# Changing a minibinder against a CysQ nucleotidase

The target is a 3'(2'),5'-bisphosphate nucleotidase of the CysQ family, from Methylocystaceae: MTVDAVDARLLNELARLCVEAGRTILDVYEAESIAVRAKDDRSPVTEADERAEAILISGLAALFPHVPVIAEEASSRDGAPSSAPKTFLLVDPLDGTREFIARNGEFTVNVGLVSGGVPVAGCVHAPALGATWIGATGLG

The starting binder has 63 residues: SSPYNELLSLLLPRIKSKEEKEKAEEIVYQYFKEIRENGKPSEESEKLLAEMAKRYGVKQLKQ

Predicted structure:
Amino acid sequence: MTVDAVDARLLNELARLCVEAGRTILDVYEAESIAVRAKDDRSPVTEADERAEAILISGLAALFPHVPVIAEEASSRDGAPSSAPKTFLLVDPLDGTREFIARNGEFTVNVGLVSGGVPVAGCVHAPALGATWIGATGLG
Amino acid sequence: SSPYNELLSLLLPRIKSKEEKEKAEEIVYQYFKEIRENGKPSEESEKLLAEMAKRYGVKQLKQ
Repeated sequence: MTVDAVDARLLNELARLCVEAGRTILDVYEAESIAVRAKDDRSPVTEADERAEAILISGLAALFPHVPVIAEEASSRDGAPSSAPKTFLLVDPLDGTREFIARNGEFTVNVGLVSGGVPVAGCVHAPALGATWIGATGLG
Repeated sequence: SSPYNELLSLLLPRIKSKEEKEKAEEIVYQYFKEIRENGKPSEESEKLLAEMAKRYGVKQLKQ
């Protein structure tokens, strides 16, 4: 199935998913509240990012069946390859890793649906700030 | 990247005019500046952001 448009119901479900991912980031953020420590093999920011990614990937597969999920960092590194899909989800589970470590709350969960090189829908959620923004083409 | 940049990435593609883009940047900048400096946005800045975002099809969800 190809998704070139997102209605209000699906957009709200995307927002709910991003908030859920943000909640798991906050669990890590608050658990490591005083000092950055590497008590095990992983840093807190890496743990938060991986937990959020797992939630997002699982939920996006359910909300957007058959739409490939592409990490924003990998997309940038690959450049403009010869075979980018027409419709895909761009995901950055935790943007602002330095801000996470600095504990200033300026980090976000980000998902965008891109079709034909154009953003069709998106969600930006700042968990520490308690703020979420969603938008889709044709809903404004 | 900051919440400012991410929200603008959601908003700016929906805005055609350069003047309206600049106004949107100002509104978003002021909103996050107030959060950084005062811990929360003023009622005026929150209203301005919400109204501008809604004009361009972006909804802010309240906690």

The site centers on a target strand that includes Thr132, Trp133 and Ile134. The binder lays its first helix across this region and pairs a short strand of its own with the target's backbone. Around the edges are a target loop carrying Asp95, another carrying Glu106, and a helix running through Asn12 to Val19. All structures and binding outcomes here come from computer prediction, and none is measured. Each variant alters the binder and is compared with the current lead, initially the starting design.

1. Phe32→Tyr makes predicted binding much weaker. In the binder's second helix, Phe32 rests against the target's Leu129 and Trp133. Tyrosine only grazes them, and the binder's Tyr31 also loses contact with Trp133. The added hydroxyl may fit poorly in this nonpolar spot.

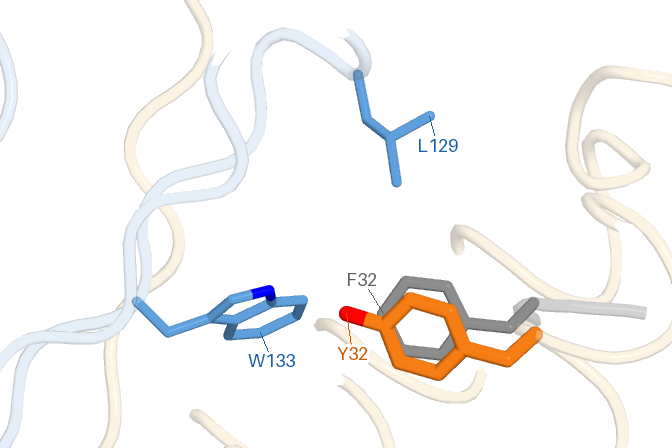
Phe32→Tyr beside target Leu129 and Trp133, with the old side chain in gray, the new one in orange and target residues in blue. Each close-up shows one of several predicted models, with close polar atoms joined by dashes; only those that persist from model to model count as bonds in the text.

2. Gly57→Tyr is predicted to be very harmful. The glycine sits in the loop before the binder's strand, brushing target residues that include Ala136, Leu139 and Gly140. With tyrosine, the binder cannot be placed reliably. The loop may need glycine's small size or its backbone freedom.

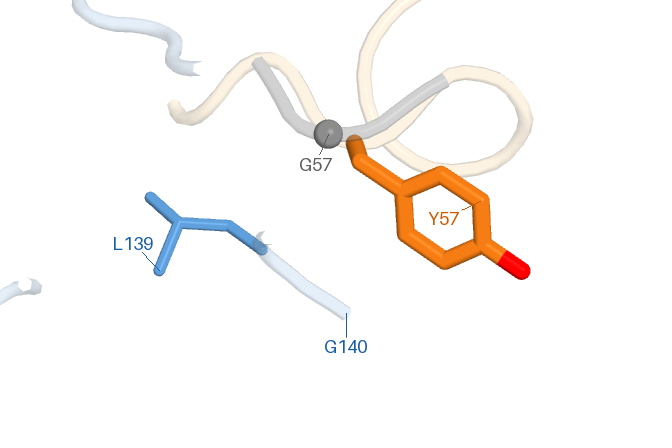
Gly57→Tyr with target Leu139 and Gly140.

3. Gln60→Asn gives a much poorer predicted binder. Gln60, on the binder's strand, lies against the target's Trp133 and hydrogen bonds to it. Asparagine keeps the contact without the bond. It is one carbon shorter, so it may cover the ring less well.

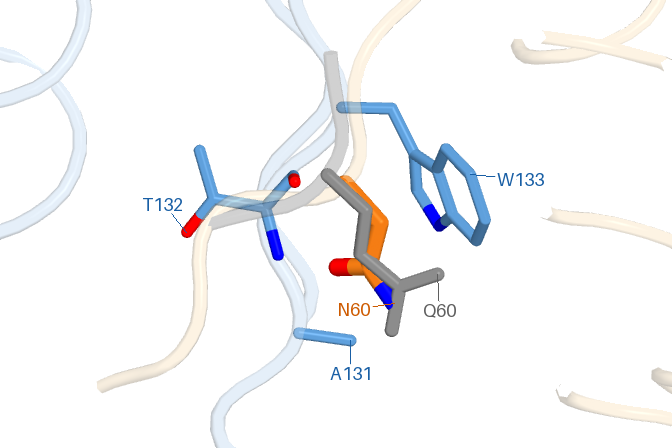
Gln60→Asn with target Ala131, Thr132 and Trp133.

4. With Leu10→Glu, predicted binding falls sharply. Leu10 reaches from the first helix to the target's Gly122, Val124, Trp133 and Ile134, while glutamate keeps only Gly122. Burying a charge against this greasy patch is probably costly.

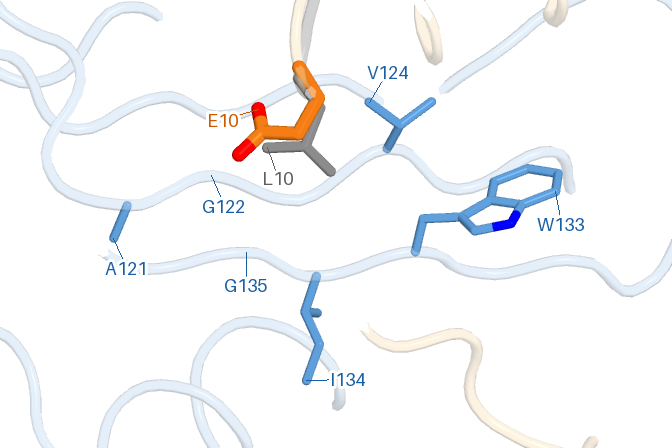
Leu10→Glu with target Gly122, Val124, Trp133 and Ile134.

5. Leu7→Trp/Leu10→Met/Arg36→Lys/Gly57→Tyr is predicted to bind far more weakly, and no dependable pose emerges. It alters both first-helix leucines that touch target Trp133, along with the arginine that pairs with target Glu106. Gly57→Tyr is already damaging alone, so the others cannot be judged separately.

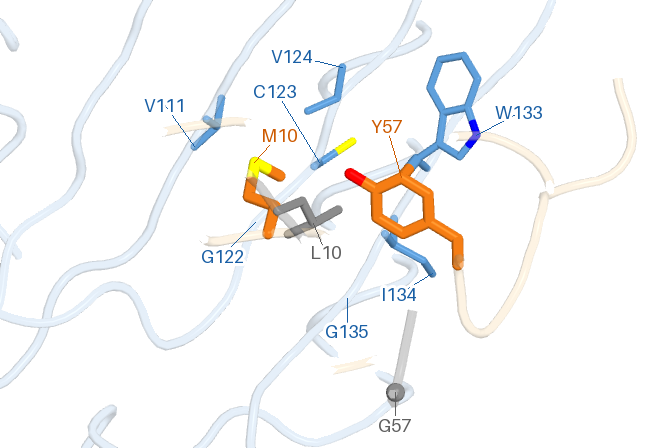
Leu10→Met and Gly57→Tyr, with target residues including Val124, Trp133 and Ile134.

6. Glu6→Leu is predicted to be strongly harmful. Glu6, in the first helix, touches the target's Asn110 and Val124 and sits near the like charge of Asp95. Leucine removes that repulsion and adds contact with target Pro119, but the binder shifts, pulling its Leu10 off target Trp133 and Ile134. The branched side chain may not fit the original arrangement.

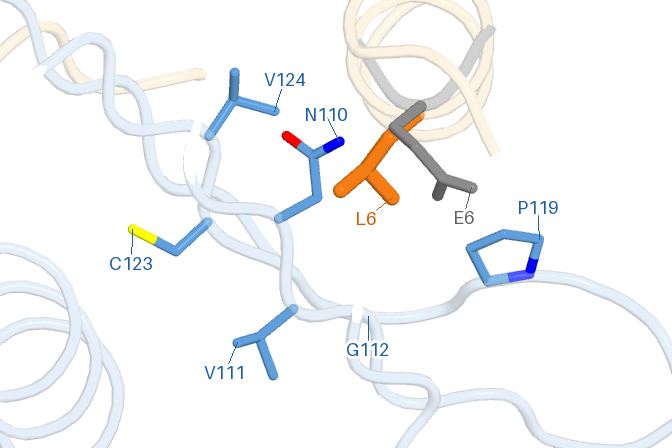
Glu6→Leu with target Asn110, Pro119 and Val124, the old binder laid onto the new pose.

7. Leu7→Ala greatly weakens predicted binding. Leu7 leans on the target's Trp133, and with alanine the model finds no convincing placement for the binder. A methyl group is probably too small to cover the ring.

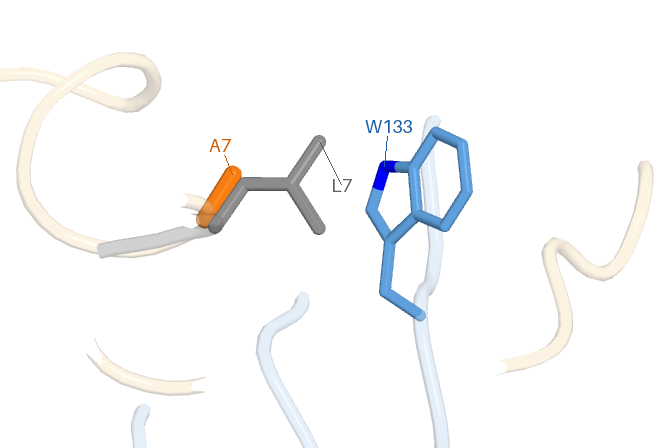
Leu7→Ala with target Trp133.

8. Ser2→Val is predicted to be helpful, and this variant becomes the current lead. At the start of the first helix, serine only skims the target's Glu106. Valine settles against target Asp95, Gly96 and Glu99, plausibly adding buried surface. The hydrogen bond from binder Gln60 to target Trp133 disappears, so that bond seems dispensable.

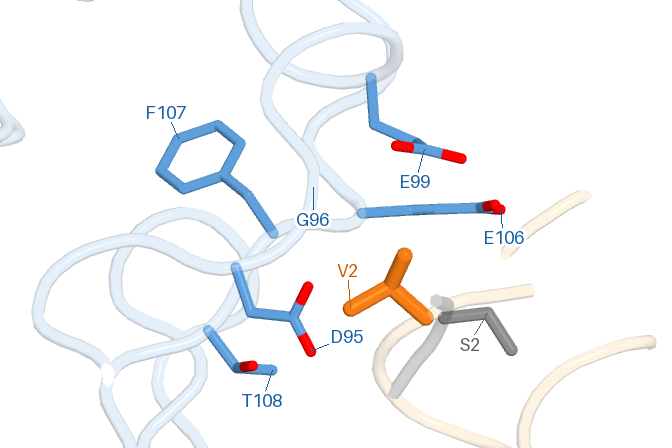
Ser2→Val with target residues including Asp95, Gly96, Glu99 and Glu106.

9. Arg36→Leu makes a far poorer predicted binder. Arg36 extends from the second helix to form a salt bridge with the target's Glu106. Leucine, shorter and uncharged, hardly reaches that residue, and the lost charge pair is the likely cause.

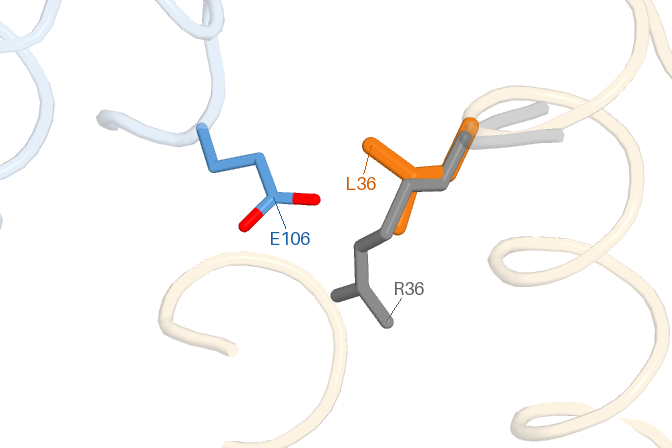
Arg36→Leu with target Glu106.

10. For Leu7→Ser/Tyr31→Phe/Lys59→Arg/Gln63→Met, predicted binding is much weaker and the pose is uncertain. Previously, Leu7 and Tyr31 touch target Trp133, Lys59 pairs its backbone with target Ile134, and Gln63 meets target Gly130. The serine is a reasonable suspect, given the result with alanine there, but it is not tested alone.

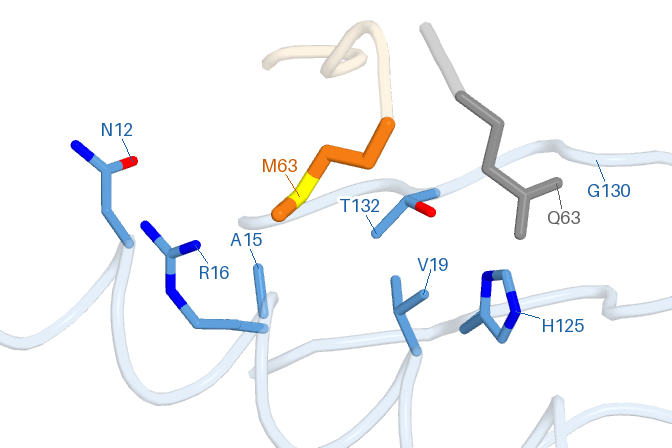
Gln63→Met with target residues including Val19, Gly130 and Thr132.

11. Phe32→Pro is predicted to do severe harm, leaving the binder without a trustworthy pose. The ring that meets target Leu129 and Trp133 is gone. Proline also lacks the backbone NH used in a helix, so it may distort the binder itself.

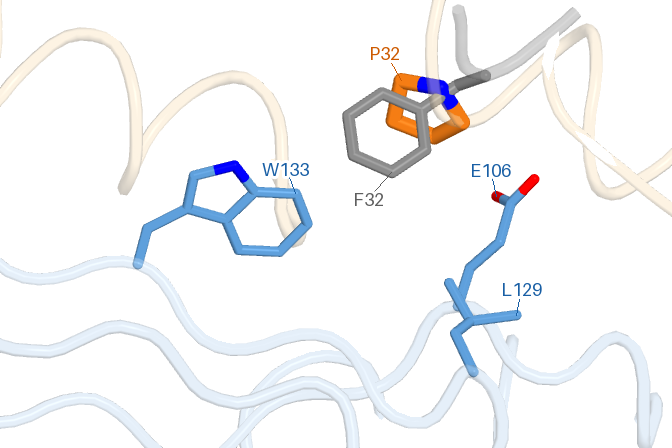
Phe32→Pro with target Glu106, Leu129 and Trp133.

12. Pro3→Gly/Gly57→Asp/Gln60→Lys/Leu61→Trp lowers predicted binding substantially. Trp61, just past the binder's strand, newly reaches the target's Asn12, Ala15, Arg16 and Val19. Asp57 hydrogen bonds to the target backbone around Gly138, and Lys60 stays on target Trp133. Gly3, however, trades proline's contacts with target Glu106, Thr108 and Leu129 for a backbone bond, and binder Arg14 loses its bond to target Ala136. Added contacts do not guarantee a better prediction, and no single change can be blamed.

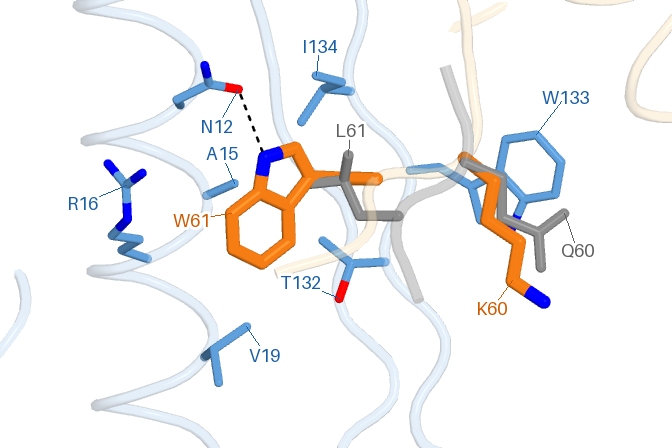
Leu61→Trp and Gln60→Lys, with target residues including Asn12, Arg16, Val19 and Trp133.

13. Arg14→Phe gives a better predicted binder, which takes over as the current lead. At the far end of the first helix, arginine lies along the target's Gly135 and Ala136 and hydrogen bonds to the Ala136 backbone. Phenylalanine gives up the bond, keeps the contacts and adds target Thr137. A flat ring may suit this stretch of small residues better than a flexible, charged chain.

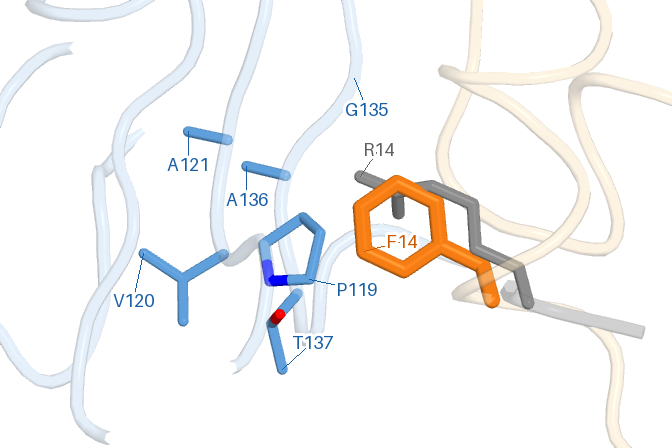
Arg14→Phe with target residues including Gly135, Ala136 and Thr137.

14. Gln63→Asn is predicted to be harmless but no help, so the lead stands. The binder's last residue now only brushes target Gly130 and Ala131, and asparagine is similarly loose near target Val19 and Gly130. This end seems to contribute little.

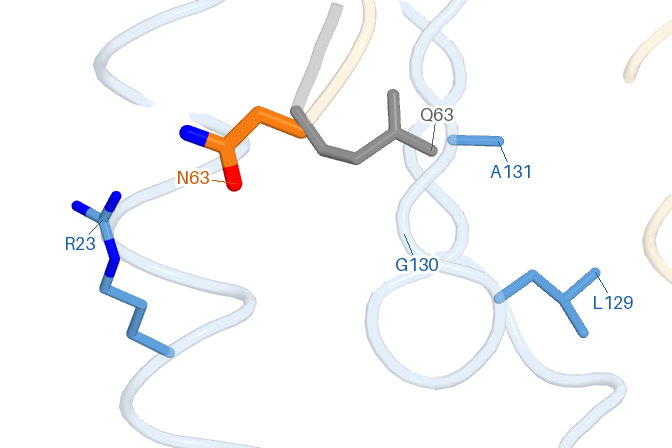
Gln63→Asn with target Arg23, Leu129, Gly130 and Ala131.

15. Gly57→Ala makes predicted binding far weaker. In the current lead, Gly57 forms a backbone hydrogen bond with the target's Ala136. Alanine keeps it and adds contact with target Leu139, so the contacts do not explain the drop. Since every variant replacing this glycine fares badly, the loop may need a backbone shape that glycine adopts most easily.

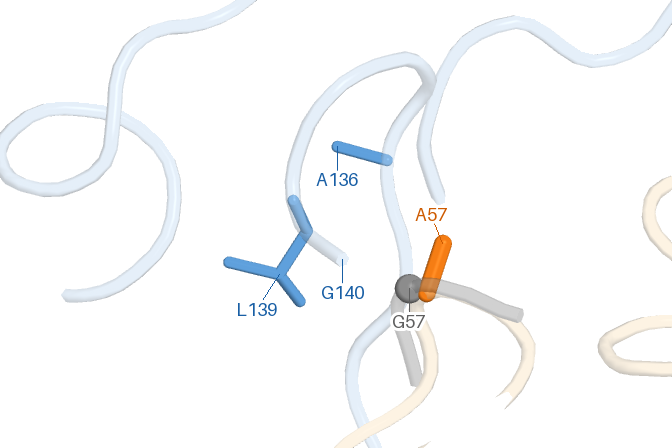
Gly57→Ala with target Ala136, Leu139 and Gly140.

16. Leu10→Lys/Phe32→Leu/Leu49→Glu/Val58→Ala is a much poorer predicted binder, with no well-defined pose. All the replaced residues are nonpolar and touch target Trp133, though Leu49 and Val58 do so only lightly. Another charge at position 10 is a likely problem, but its share cannot be separated.

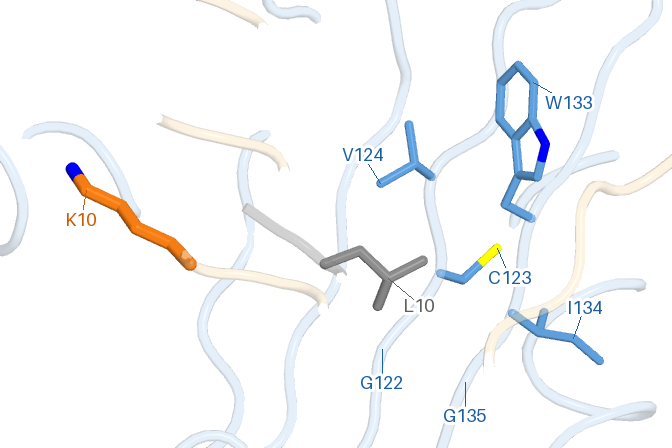
Leu10→Lys with target residues including Val124, Trp133 and Ile134, the variant laid onto the earlier design's pose.

17. Leu12→Lys leaves predicted binding about the same and is not carried forward. Neither side chain makes lasting contact with the target, which probably explains why this first-helix position tolerates a charge.

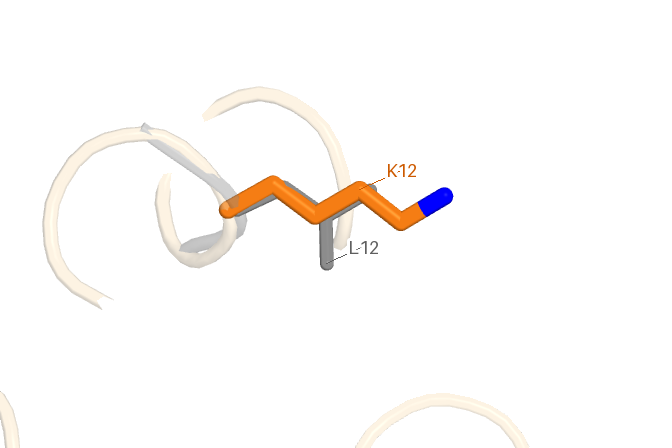
Leu12→Lys, with no target residue close enough to draw.

18. Gln60→Met is predicted to be neutral, and the lead keeps its glutamine. Both side chains lie against the target's Trp133. Methionine has similar reach but no amide, so comparison with the shorter asparagine suggests that length matters more here than polarity.

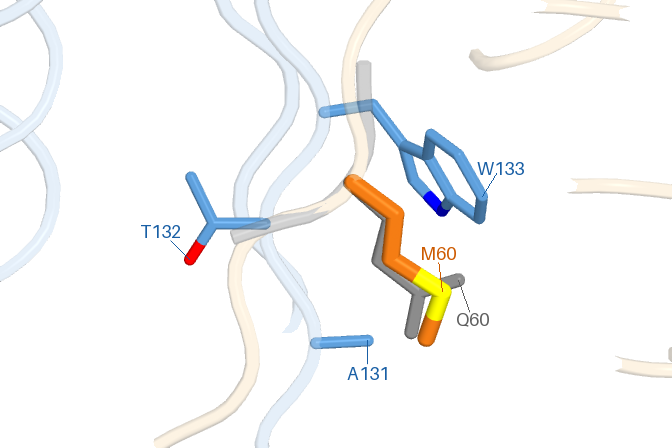
Gln60→Met with target Ala131, Thr132 and Trp133.

19. Glu6→Ala/Lys59→Thr/Leu61→Phe/Lys62→Arg strengthens predicted binding and becomes the current lead. Ala6 removes a negative charge near the target's Asp92 and Asp95 while fitting against Thr108 and Val124. Phe61 keeps leucine's hold on target Thr132 and Ile134 and extends to Asn12, Ala15, Arg16 and Val19. Thr59 preserves the backbone bond to target Ile134, and position 62 still has no regular partner. Reduced repulsion and the larger ring are both plausible contributors, but neither is isolated.

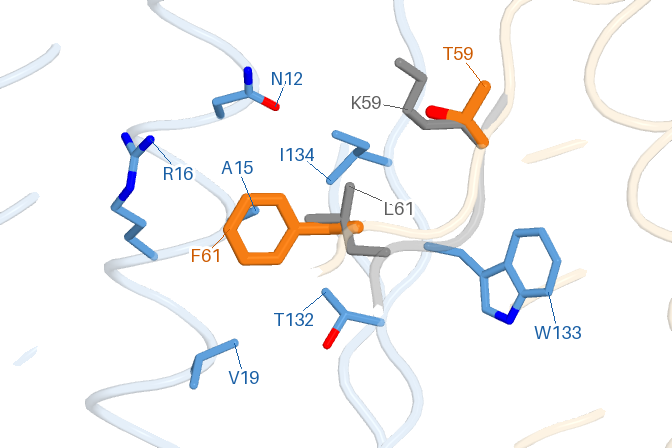
Leu61→Phe and Lys59→Thr, with target residues including Ala15, Arg16, Val19 and Ile134.

The best design overall carries Ser2→Val/Glu6→Ala/Arg14→Phe/Lys59→Thr/Leu61→Phe/Lys62→Arg. It is a far better predicted binder than the start, with a confidently modelled interface.

Its sequence is: SVPYNALLSLLLPFIKSKEEKEKAEEIVYQYFKEIRENGKPSEESEKLLAEMAKRYGVTQFRQ

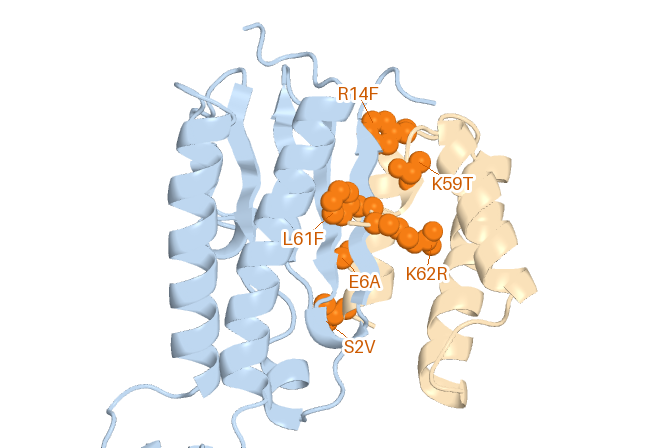
The whole final complex, with the target in pale blue, the binder in pale orange and side chains that differ from the start as orange spheres.

The predictions favor nonpolar cover over the target's Trp133 and Val124, supplied by binder Leu7 and Leu10, with a long side chain such as glutamine or methionine at binder position 60. They also favor keeping Phe32, although its direct contact is no longer prominent in the final model. Binder Gly57, Thr59 and Phe61 make backbone hydrogen bonds to target Ala136, Ile134 and Thr132, and binder Arg36 supplies the positive partner for target Glu106.

At the edges, the predictions favor valine at binder position 2, against the target's Asp95 loop, and phenylalanine at 14, over target Gly135 to Thr137. A small, uncharged residue at 6 and phenylalanine at 61 are supported only as part of a combination. Binder positions 12 and 63 appear more forgiving. The changes to avoid, by these predictions, are a charge at binder position 10, a shorter side chain at 7 or 60, leucine at 6, tyrosine or proline at 32, loss of the charge at 36, and replacement of Gly57.